# Designing a minibinder for a Raoultibacter MarR regulator

The target is a MarR family winged helix-turn-helix transcriptional regulator from Raoultibacter, possibly a single domain of it. The binding site consists of one face of a helix and the loops beside it.

Target sequence: MQYVPTDSTQRQLLRSLSYFSVRLKYVERKSFFGLSGRQVLLLASLCSFDEPPSLGELSEANGASHQNIKQILLKLEKAGYVTIRPDEHDNRALLVEPTDMGRNLAVLYNEKIDEVINHLFENISEKDAATCVAVVEKLREGLKELL

The starting minibinder, 63 residues long: MEITKEELVELFEKAGNDKKKLKEAGLKVLSFPNGAEVIKEALKDSKGSKDKAAKNFLESVLK

Backbone model:
């Protein structure tokens, strides 16, 4: 009898997350009013804040470096979707605010994404989704230690 | 200052079938405070659209 390796649950999970992430990005990467997926995702993240966030707050919320986030924001500002302003309490810090154009685009994008989410979660309980979030967060922290 | 559905239709009718002009019309609508709401309203009433090219452009961007 030849031994055929079976995937552990851990390996199955990691492969499934990778596969899903790649395929989800394909759905998200389509041009949306001329913006790339990264640009529109950052714009939607920005619009979810109750108050104008700092560059640092956006960086943390999106899991990306200050430099990476700033590069995307400069392109969004040039295109008219955001404004970037010095923080009056710390002139080394930058605050980011969406324009009307940015807010409108984020609303339309969120409507599109809500349809995708409703489809994907049709047969998934809120409890199971919350468990998945907790597990993935632990995996992310563990991975951060290896980088 | 808000934009009406009729004004949205007029902008897209002026753009005709030119993809660049249609994109510019869409961006113009987005600059109004209610831009997203007017676009959603226009797509719901697809049978009321007078410009097939404008409808096709909006659908390709939003769906």
């Amino acid at each position: 009898m030849q031994y055929v390796p079976t995937d552990s649950t851990q390996r199955q999970l990691l492969r499934s997350l990778s596969y899903f992430s790649v395929r989800l990005k394909y759905v998200e990467r389509k041009s949306f009013f001329g913006l790339s997926g990264r640009q529109v995702l950052l714009l939607a993240s920005l619009c979810s804040f109750d108050e104008p966030p700092s560059l640092g707050e956006l960086s943390e919320a999106n899991g990306a470096s200050h430099q990476n986030i700033k590069q995307i924001l400069l392109k969004l500002e040039k295109a008219g979707y955001v404004t970037i302003r010095p923080d009056e309490h710390d002139n080394r810090a930058l605050l980011v605010e969406p324009t009307d154009m940015g807010r409108n685009l984020a609303v339309l994008y969120n409507e599109k994404i809500d349809e995708v989410i409703n489809h994907l979660f049709e047969n998934i309980s809120e409890k199971d989704a919350a468990t998945c979030v907790a597990v993935v967060e632990k995996l992310r922290e563990g991975l951060k230690e290896l980088l | 200052m808000e934009i009406t559905k009729e004004e949205l239709v007029e902008l897209f009718e002026k753009a005709g079938n030119d993809k660049k002009k249609l994109k510019e019309a869409g961006l113009k609508v987005l600059s109004f405070p209610n831009g997203a709401e007017v676009i959603k309203e226009a797509l719901k009433d697809s049978k009321g659209s007078k410009d097939k090219a404008a409808k096709n452009f909006l659908e390709s961007v939003l769906k």

The target's helix presents Asp100, Met101, Asn104, Leu105, Val107, Leu108, Glu111 and Lys112, and its loops add Lys30, Phe32, Phe33, Gly34 and Tyr81. All structures and binding outcomes here are computational predictions, and none has been measured. Each design is made from the current lead, initially the starting minibinder.

## Helix 2 and the turn into helix 3

What does L30Y/G35D do in the binder's helices 2 and 3? Predicted affinity decreases sharply. Binder Leu30 lies against target Phe33, Met101, Asn104 and Leu105, and its backbone, like that of Gly35, hydrogen-bonds to Asn104. The mutant cannot be placed reliably. Either larger side chain may crowd this spot.

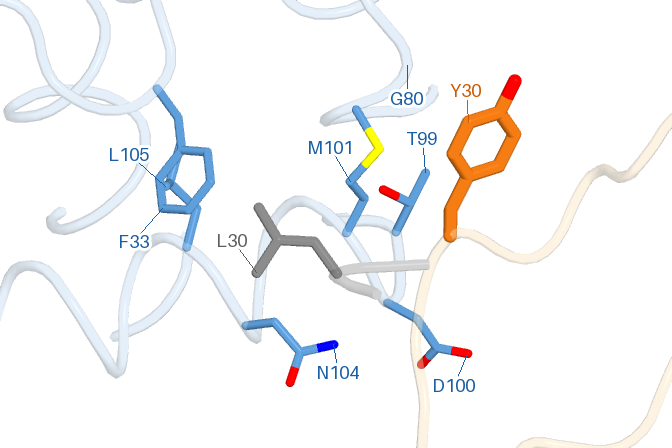
L30Y overlaid on the earlier pose, with the old side chain gray, the new one orange and target residues, including Phe33, Met101 and Asn104, blue. These views use one predicted model apiece and draw its polar contacts as dashes; only those that persist from model to model count as bonds in the text.

How does F32I fare in the binder's loop? Predicted binding is reduced. Binder Phe32 bonds to target Asn104 through its backbone, which isoleucine could also do, so the contacts do not explain why the mutant's pose is uncertain.

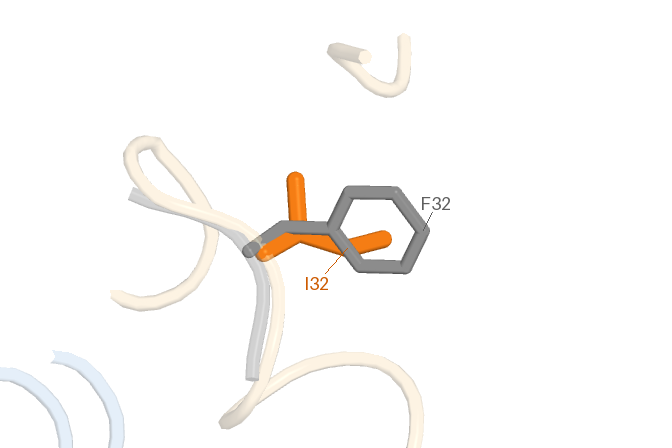
F32I, with no target residue near enough to draw.

And L27F/F32V? Predicted binding is essentially unchanged. Binder Leu27 only grazes target Phe33, Tyr81 and Met101, whereas Phe27 rests on Met101, and Val32 keeps the backbone bond to Asn104. The mutations could be neutral or could offset each other, and neither is kept.

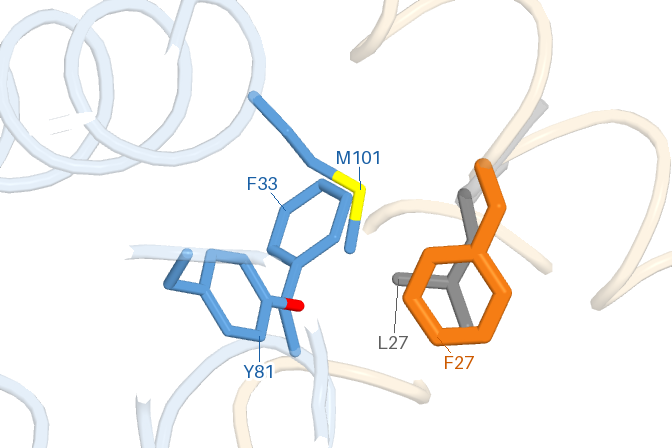
L27F beside target Phe33, Tyr81 and Met101.

## The binder's ends and central loop

What follows from E7Q/L62M, in helices 1 and 4? Predicted affinity increases, and this design becomes the current lead. Binder position 7 has no lasting target contact before or after. Leu62 touches target Phe32, Phe33 and Leu108, while Met62 here retains only Leu108. The contacts do not account for the gain, and neither mutation can be credited alone.

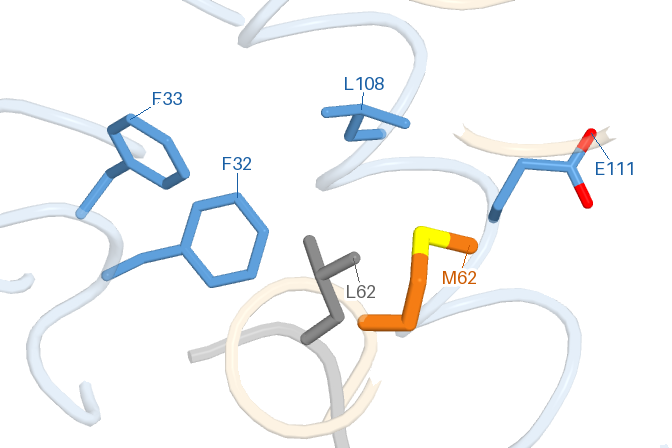
L62M with target Phe32, Phe33, Leu108 and Glu111.

Does reversing the charge of the binder's terminal residue with K63E matter? The predicted effect is negative. Lys63 merely brushes target Lys112, and Glu63 merely brushes target Ser31, leaving the cause unclear.

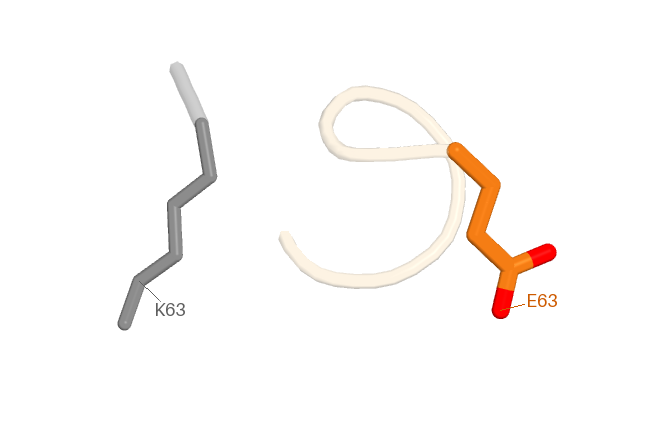
K63E, with the old binder overlaid on the new pose and no target residue close enough to show.

What about F32L in the binder's loop? Predicted affinity decreases. A backbone bond to target Asn104 gives way to an uncertain pose, as with isoleucine. The phenylalanine ring may support the loop's shape, although valine is tolerated alongside L27F.

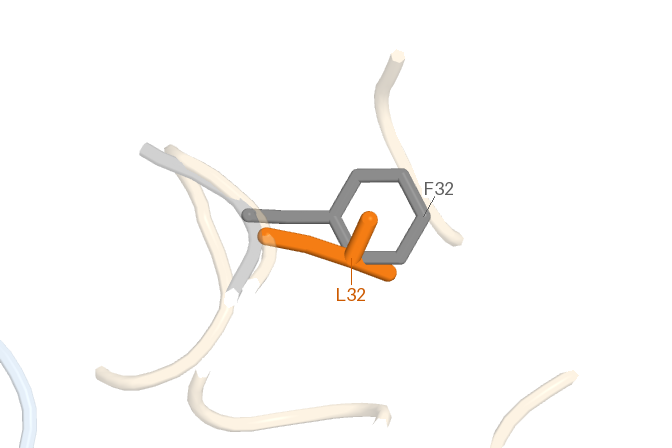
F32L, with no target residue within drawing range.

## Helix 3 and its neighbors

What happens when K40L removes a charge from helix 3? Predicted binding is improved, and the mutation is carried forward. Binder Lys40 forms a salt bridge with target Glu111. Leu40 gives that up but lies against both Glu111 and Leu108, while binder Pro33 gains contact with target Asp100. Nonpolar packing is plausibly worth more here than a charge pair that competes with water.

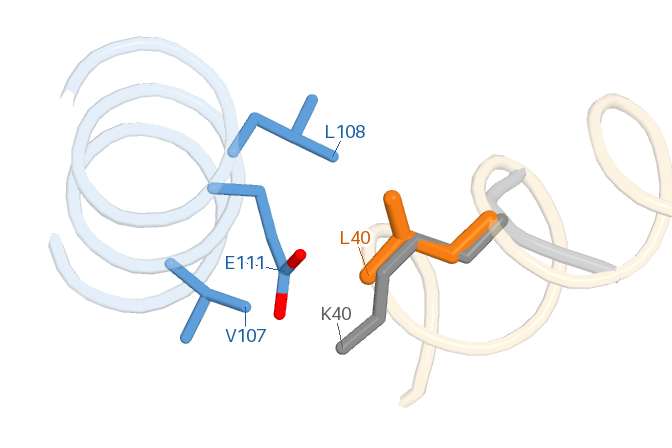
K40L facing target Val107, Leu108 and Glu111.

How does A36L, one helical turn earlier, compare? The predicted effect is strongly negative. Binder Ala36 nestles against target Asn104, Val107 and Leu108, with its backbone bonded to Asn104. Leucine yields no dependable pose, probably because a space that suits a methyl group cannot hold its branched side chain.

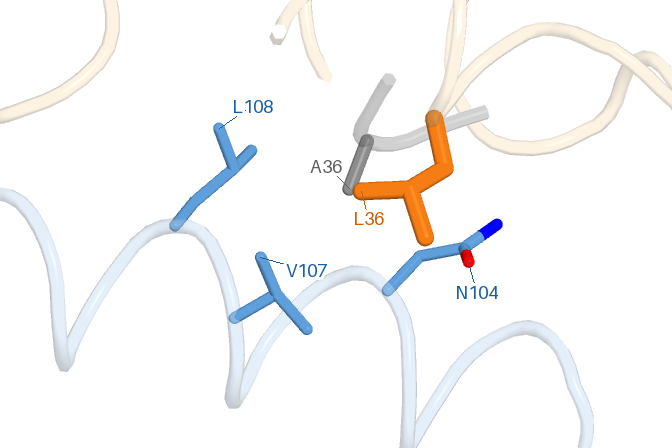
A36L with target Asn104, Val107 and Leu108.

What if helix 3 carries A36P/L40M? Predicted affinity decreases steeply. Binder Ala36 and Leu40 both sit on the target helix, but the mutant has no clear placement. Proline lacks the amide hydrogen that may bond to target Asn104, making it the likelier cause, though methionine is not tested alone.

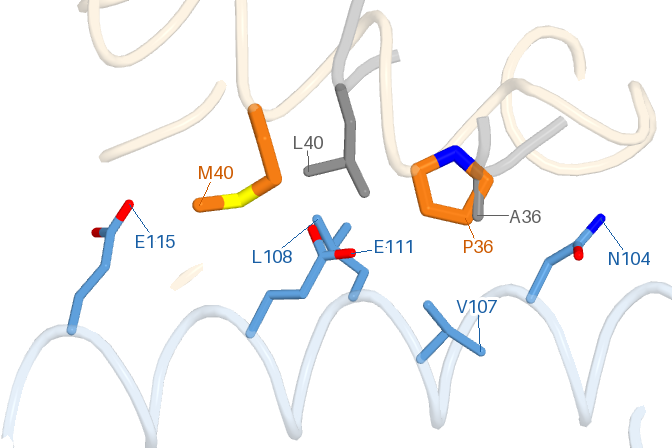
A36P/L40M near target Asn104, Val107, Leu108 and Glu111.

What comes of K23A/P33L, in helix 2 and the loop? Predicted binding is greatly reduced. In the current lead, Lys23 skims target Phe33 and Gly34, and Pro33 leans on target Asp100. No convincing complex emerges for the mutant. Lost reach at position 23 or added bulk in the loop could be responsible.

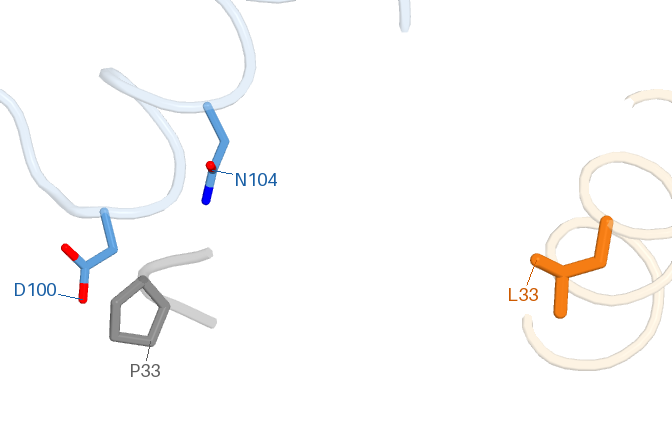
P33L overlaid on the earlier pose, beside target Asp100 and Asn104.

How does the polar mutation L40N behave in helix 3? Predicted affinity decreases. Binder Asn40 hydrogen-bonds to target Glu111 but loses leucine's packing against Leu108 and Glu111, and binder Pro33 no longer rests on target Asp100. Together with the lysine comparison, this suggests that position 40 benefits more from nonpolar surface than from a polar bond.

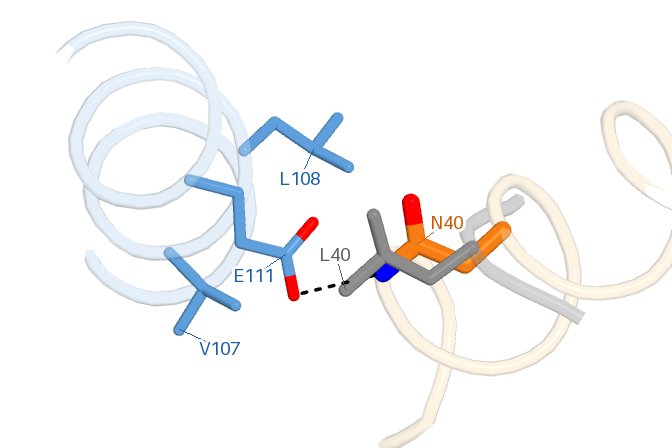
L40N with target Val107, Leu108 and Glu111.

## Between the target's loop and helix

What does K23M do in helix 2? Its predicted effect is positive, and it joins the current lead. Where binder Lys23 hardly reaches target Phe33 and Gly34, Met23 settles against Phe33. Methionine is similarly long and flexible but uncharged, which probably suits the aromatic ring.

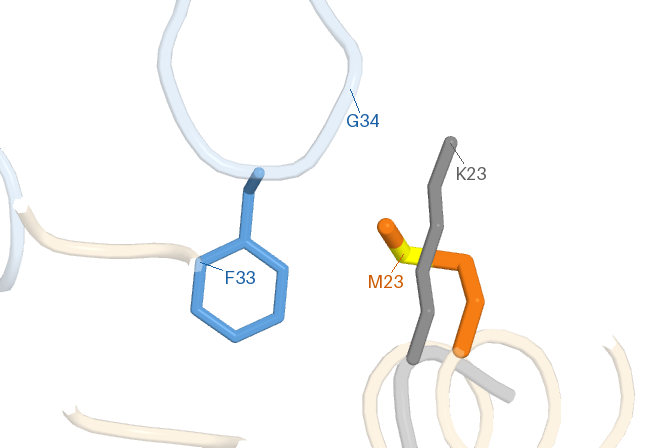
K23M beside target Phe33 and Gly34.

What if G26F/G35T gives side chains to glycines in helices 2 and 3? Predicted binding is much reduced. Binder Gly26 scarcely meets target Phe33, whereas Phe26 contacts Phe33, Leu105 and Leu108, and Thr35 preserves the backbone bond to Asn104. However, binder Leu27 loses its packing on target Met101, as does Leu30 on Phe33 and Asn104. The added bulk may wedge helix 2 away, so that new contacts displace established ones.

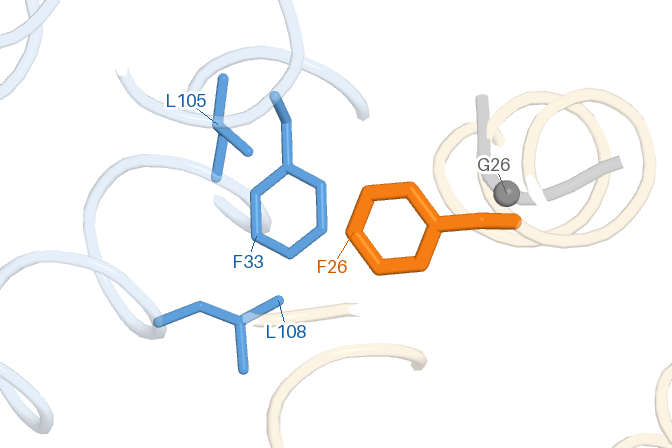
G26F with target Phe33, Leu105 and Leu108.

How does the binder's loop respond to P33T? Predicted affinity stays about level, and proline is retained. Thr33 only brushes target Asp100 and Asn104, which suggests that proline's closer contact with Asp100 is dispensable.

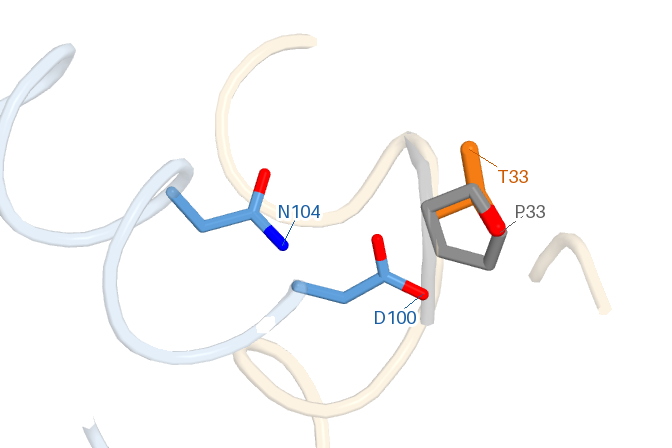
P33T near target Asp100 and Asn104.

What is the effect of L27I/L30F in helix 2? Predicted binding is about the same, so the current lead stands. Binder Phe30 keeps leucine's contacts and adds target Met101, Leu105 and Leu108, plus a bond between its backbone and that of Met101. Binder Val61 also reaches target Phe32, but position 27 nearly lets go of Met101. Gains and losses may cancel.

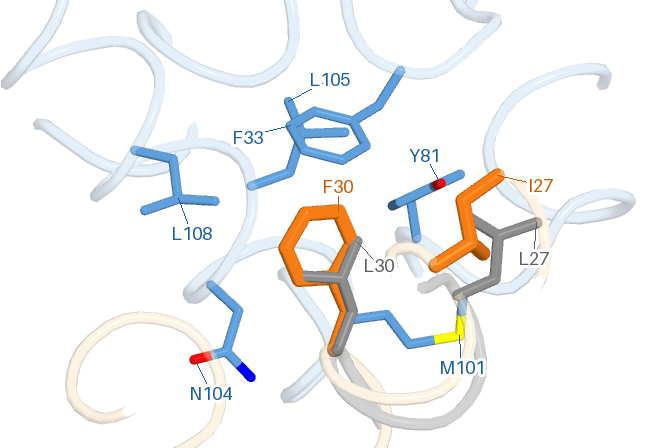
L27I/L30F among target Phe33, Tyr81, Met101, Asn104, Leu105 and Leu108.

And L30V/A36H, in helices 2 and 3? There is a large decrease in predicted affinity. Both original residues touch target Asn104 and bond to it through their backbones, while the mutant finds no reliable pose. Histidine may overfill position 36, as leucine seems to, and the shorter valine may reach target Phe33 poorly.

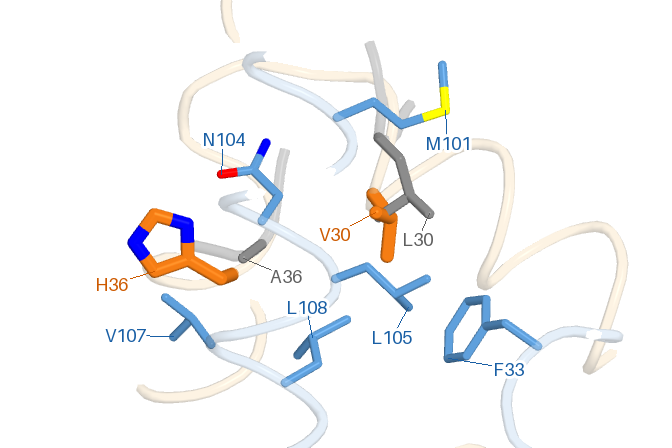
L30V/A36H with target Phe33, Met101, Asn104, Leu105, Val107 and Leu108.

Where does P33R/I39W, in the loop and helix 3, leave the binder? Predicted binding is severely reduced. Binder Pro33 rests on target Asp100 and Ile39 on target Leu108, but the mutant's placement is unresolved. Arginine might in principle pair with Asp100, yet either large side chain could disturb the fit.

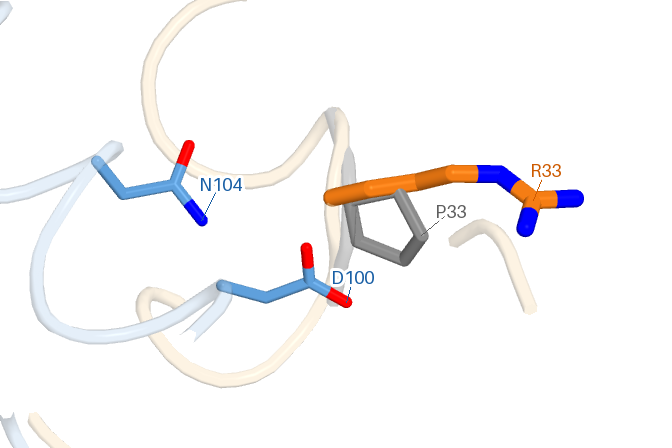
P33R overlaid on the earlier pose, near target Asp100 and Asn104.

Does the aromatic mutation M23W make a difference in helix 2? The predicted effect is roughly neutral, and methionine stays. Binder Trp23 keeps target Phe33 and adds Gly34, while binder Ile39 also reaches Phe33. Methionine may already supply most of the useful nonpolar contact.

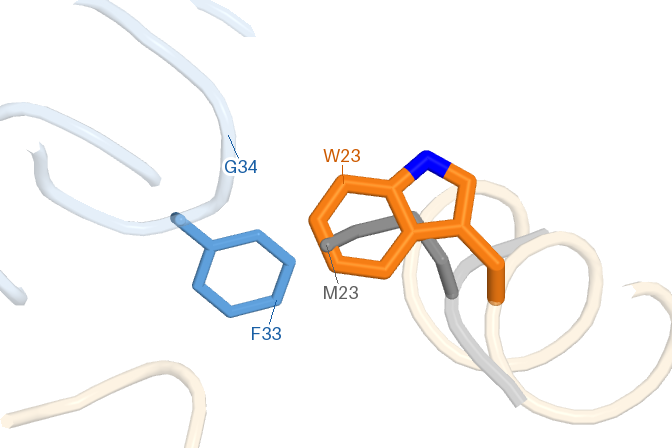
M23W beside target Phe33 and Gly34.

What does L27K/V61Q bring to helices 2 and 4? Predicted affinity increases, and both mutations are kept. Binder Lys27 lies on target Met101 as leucine does, presumably through its hydrocarbon stem. Gln61 still touches target Phe33, but hydrogen-bonds to that residue's backbone with its side chain, where Val61 uses its own backbone. Binder Met23 gains target Gly34, and binder Leu58 gains Phe33. A closer fit around the target loop may explain the result, though the mutations' shares cannot be separated.

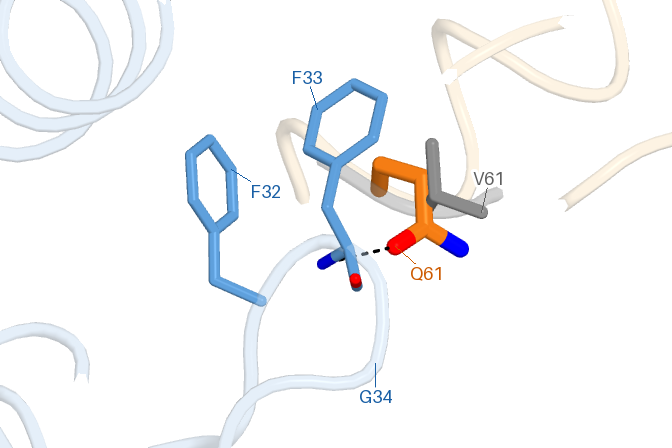
V61Q with target Phe32, Phe33 and Gly34.

## The whole interface

The best design overall carries E7Q/K23M/L27K/K40L/V61Q/L62M, and its predicted binding is greatly improved over the start, with a confidently modelled interface.

Its sequence: MEITKEQLVELFEKAGNDKKKLMEAGKKVLSFPNGAEVILEALKDSKGSKDKAAKNFLESQMK

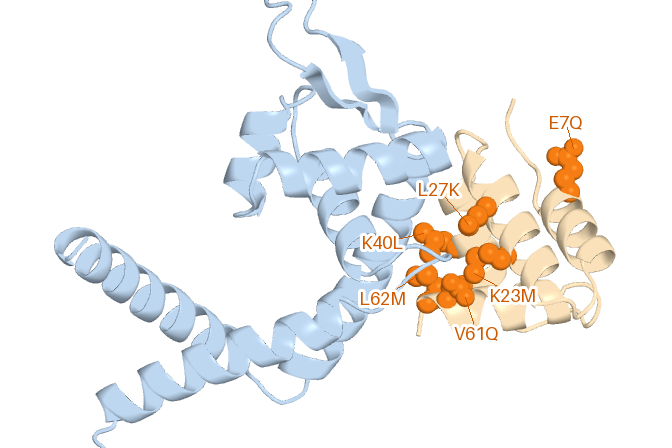
The final complex, with the target pale blue, the binder pale orange and side chains that differ from the start as orange spheres.

What does this target want from a binder? The predictions favor backbone hydrogen bonds from binder positions 30, 32, 35 and 36 to target Asn104, with nonpolar packing on either side. They support keeping Gly35 and Ala36 small, phenylalanine at 32 and leucine at 30, where phenylalanine is tolerated alongside L27I.

Along the target helix, the favored design covers Leu108 with hydrophobic Ile39, Leu40 and Met62, and Met101 with the long side chain of Lys27. In the final model, Met62 also reaches target Phe32, Glu111 and Lys112. Target Phe33 is surrounded by binder Met23, Leu30, Leu58 and Gln61, whose amide bonds to its backbone.

The predictions disfavor bulk at binder position 36, lysine or asparagine at 40, and glutamate at 63. Larger residues at 26, 33, 35 and 39 and proline at 36 also look risky, although that evidence comes only from paired mutations.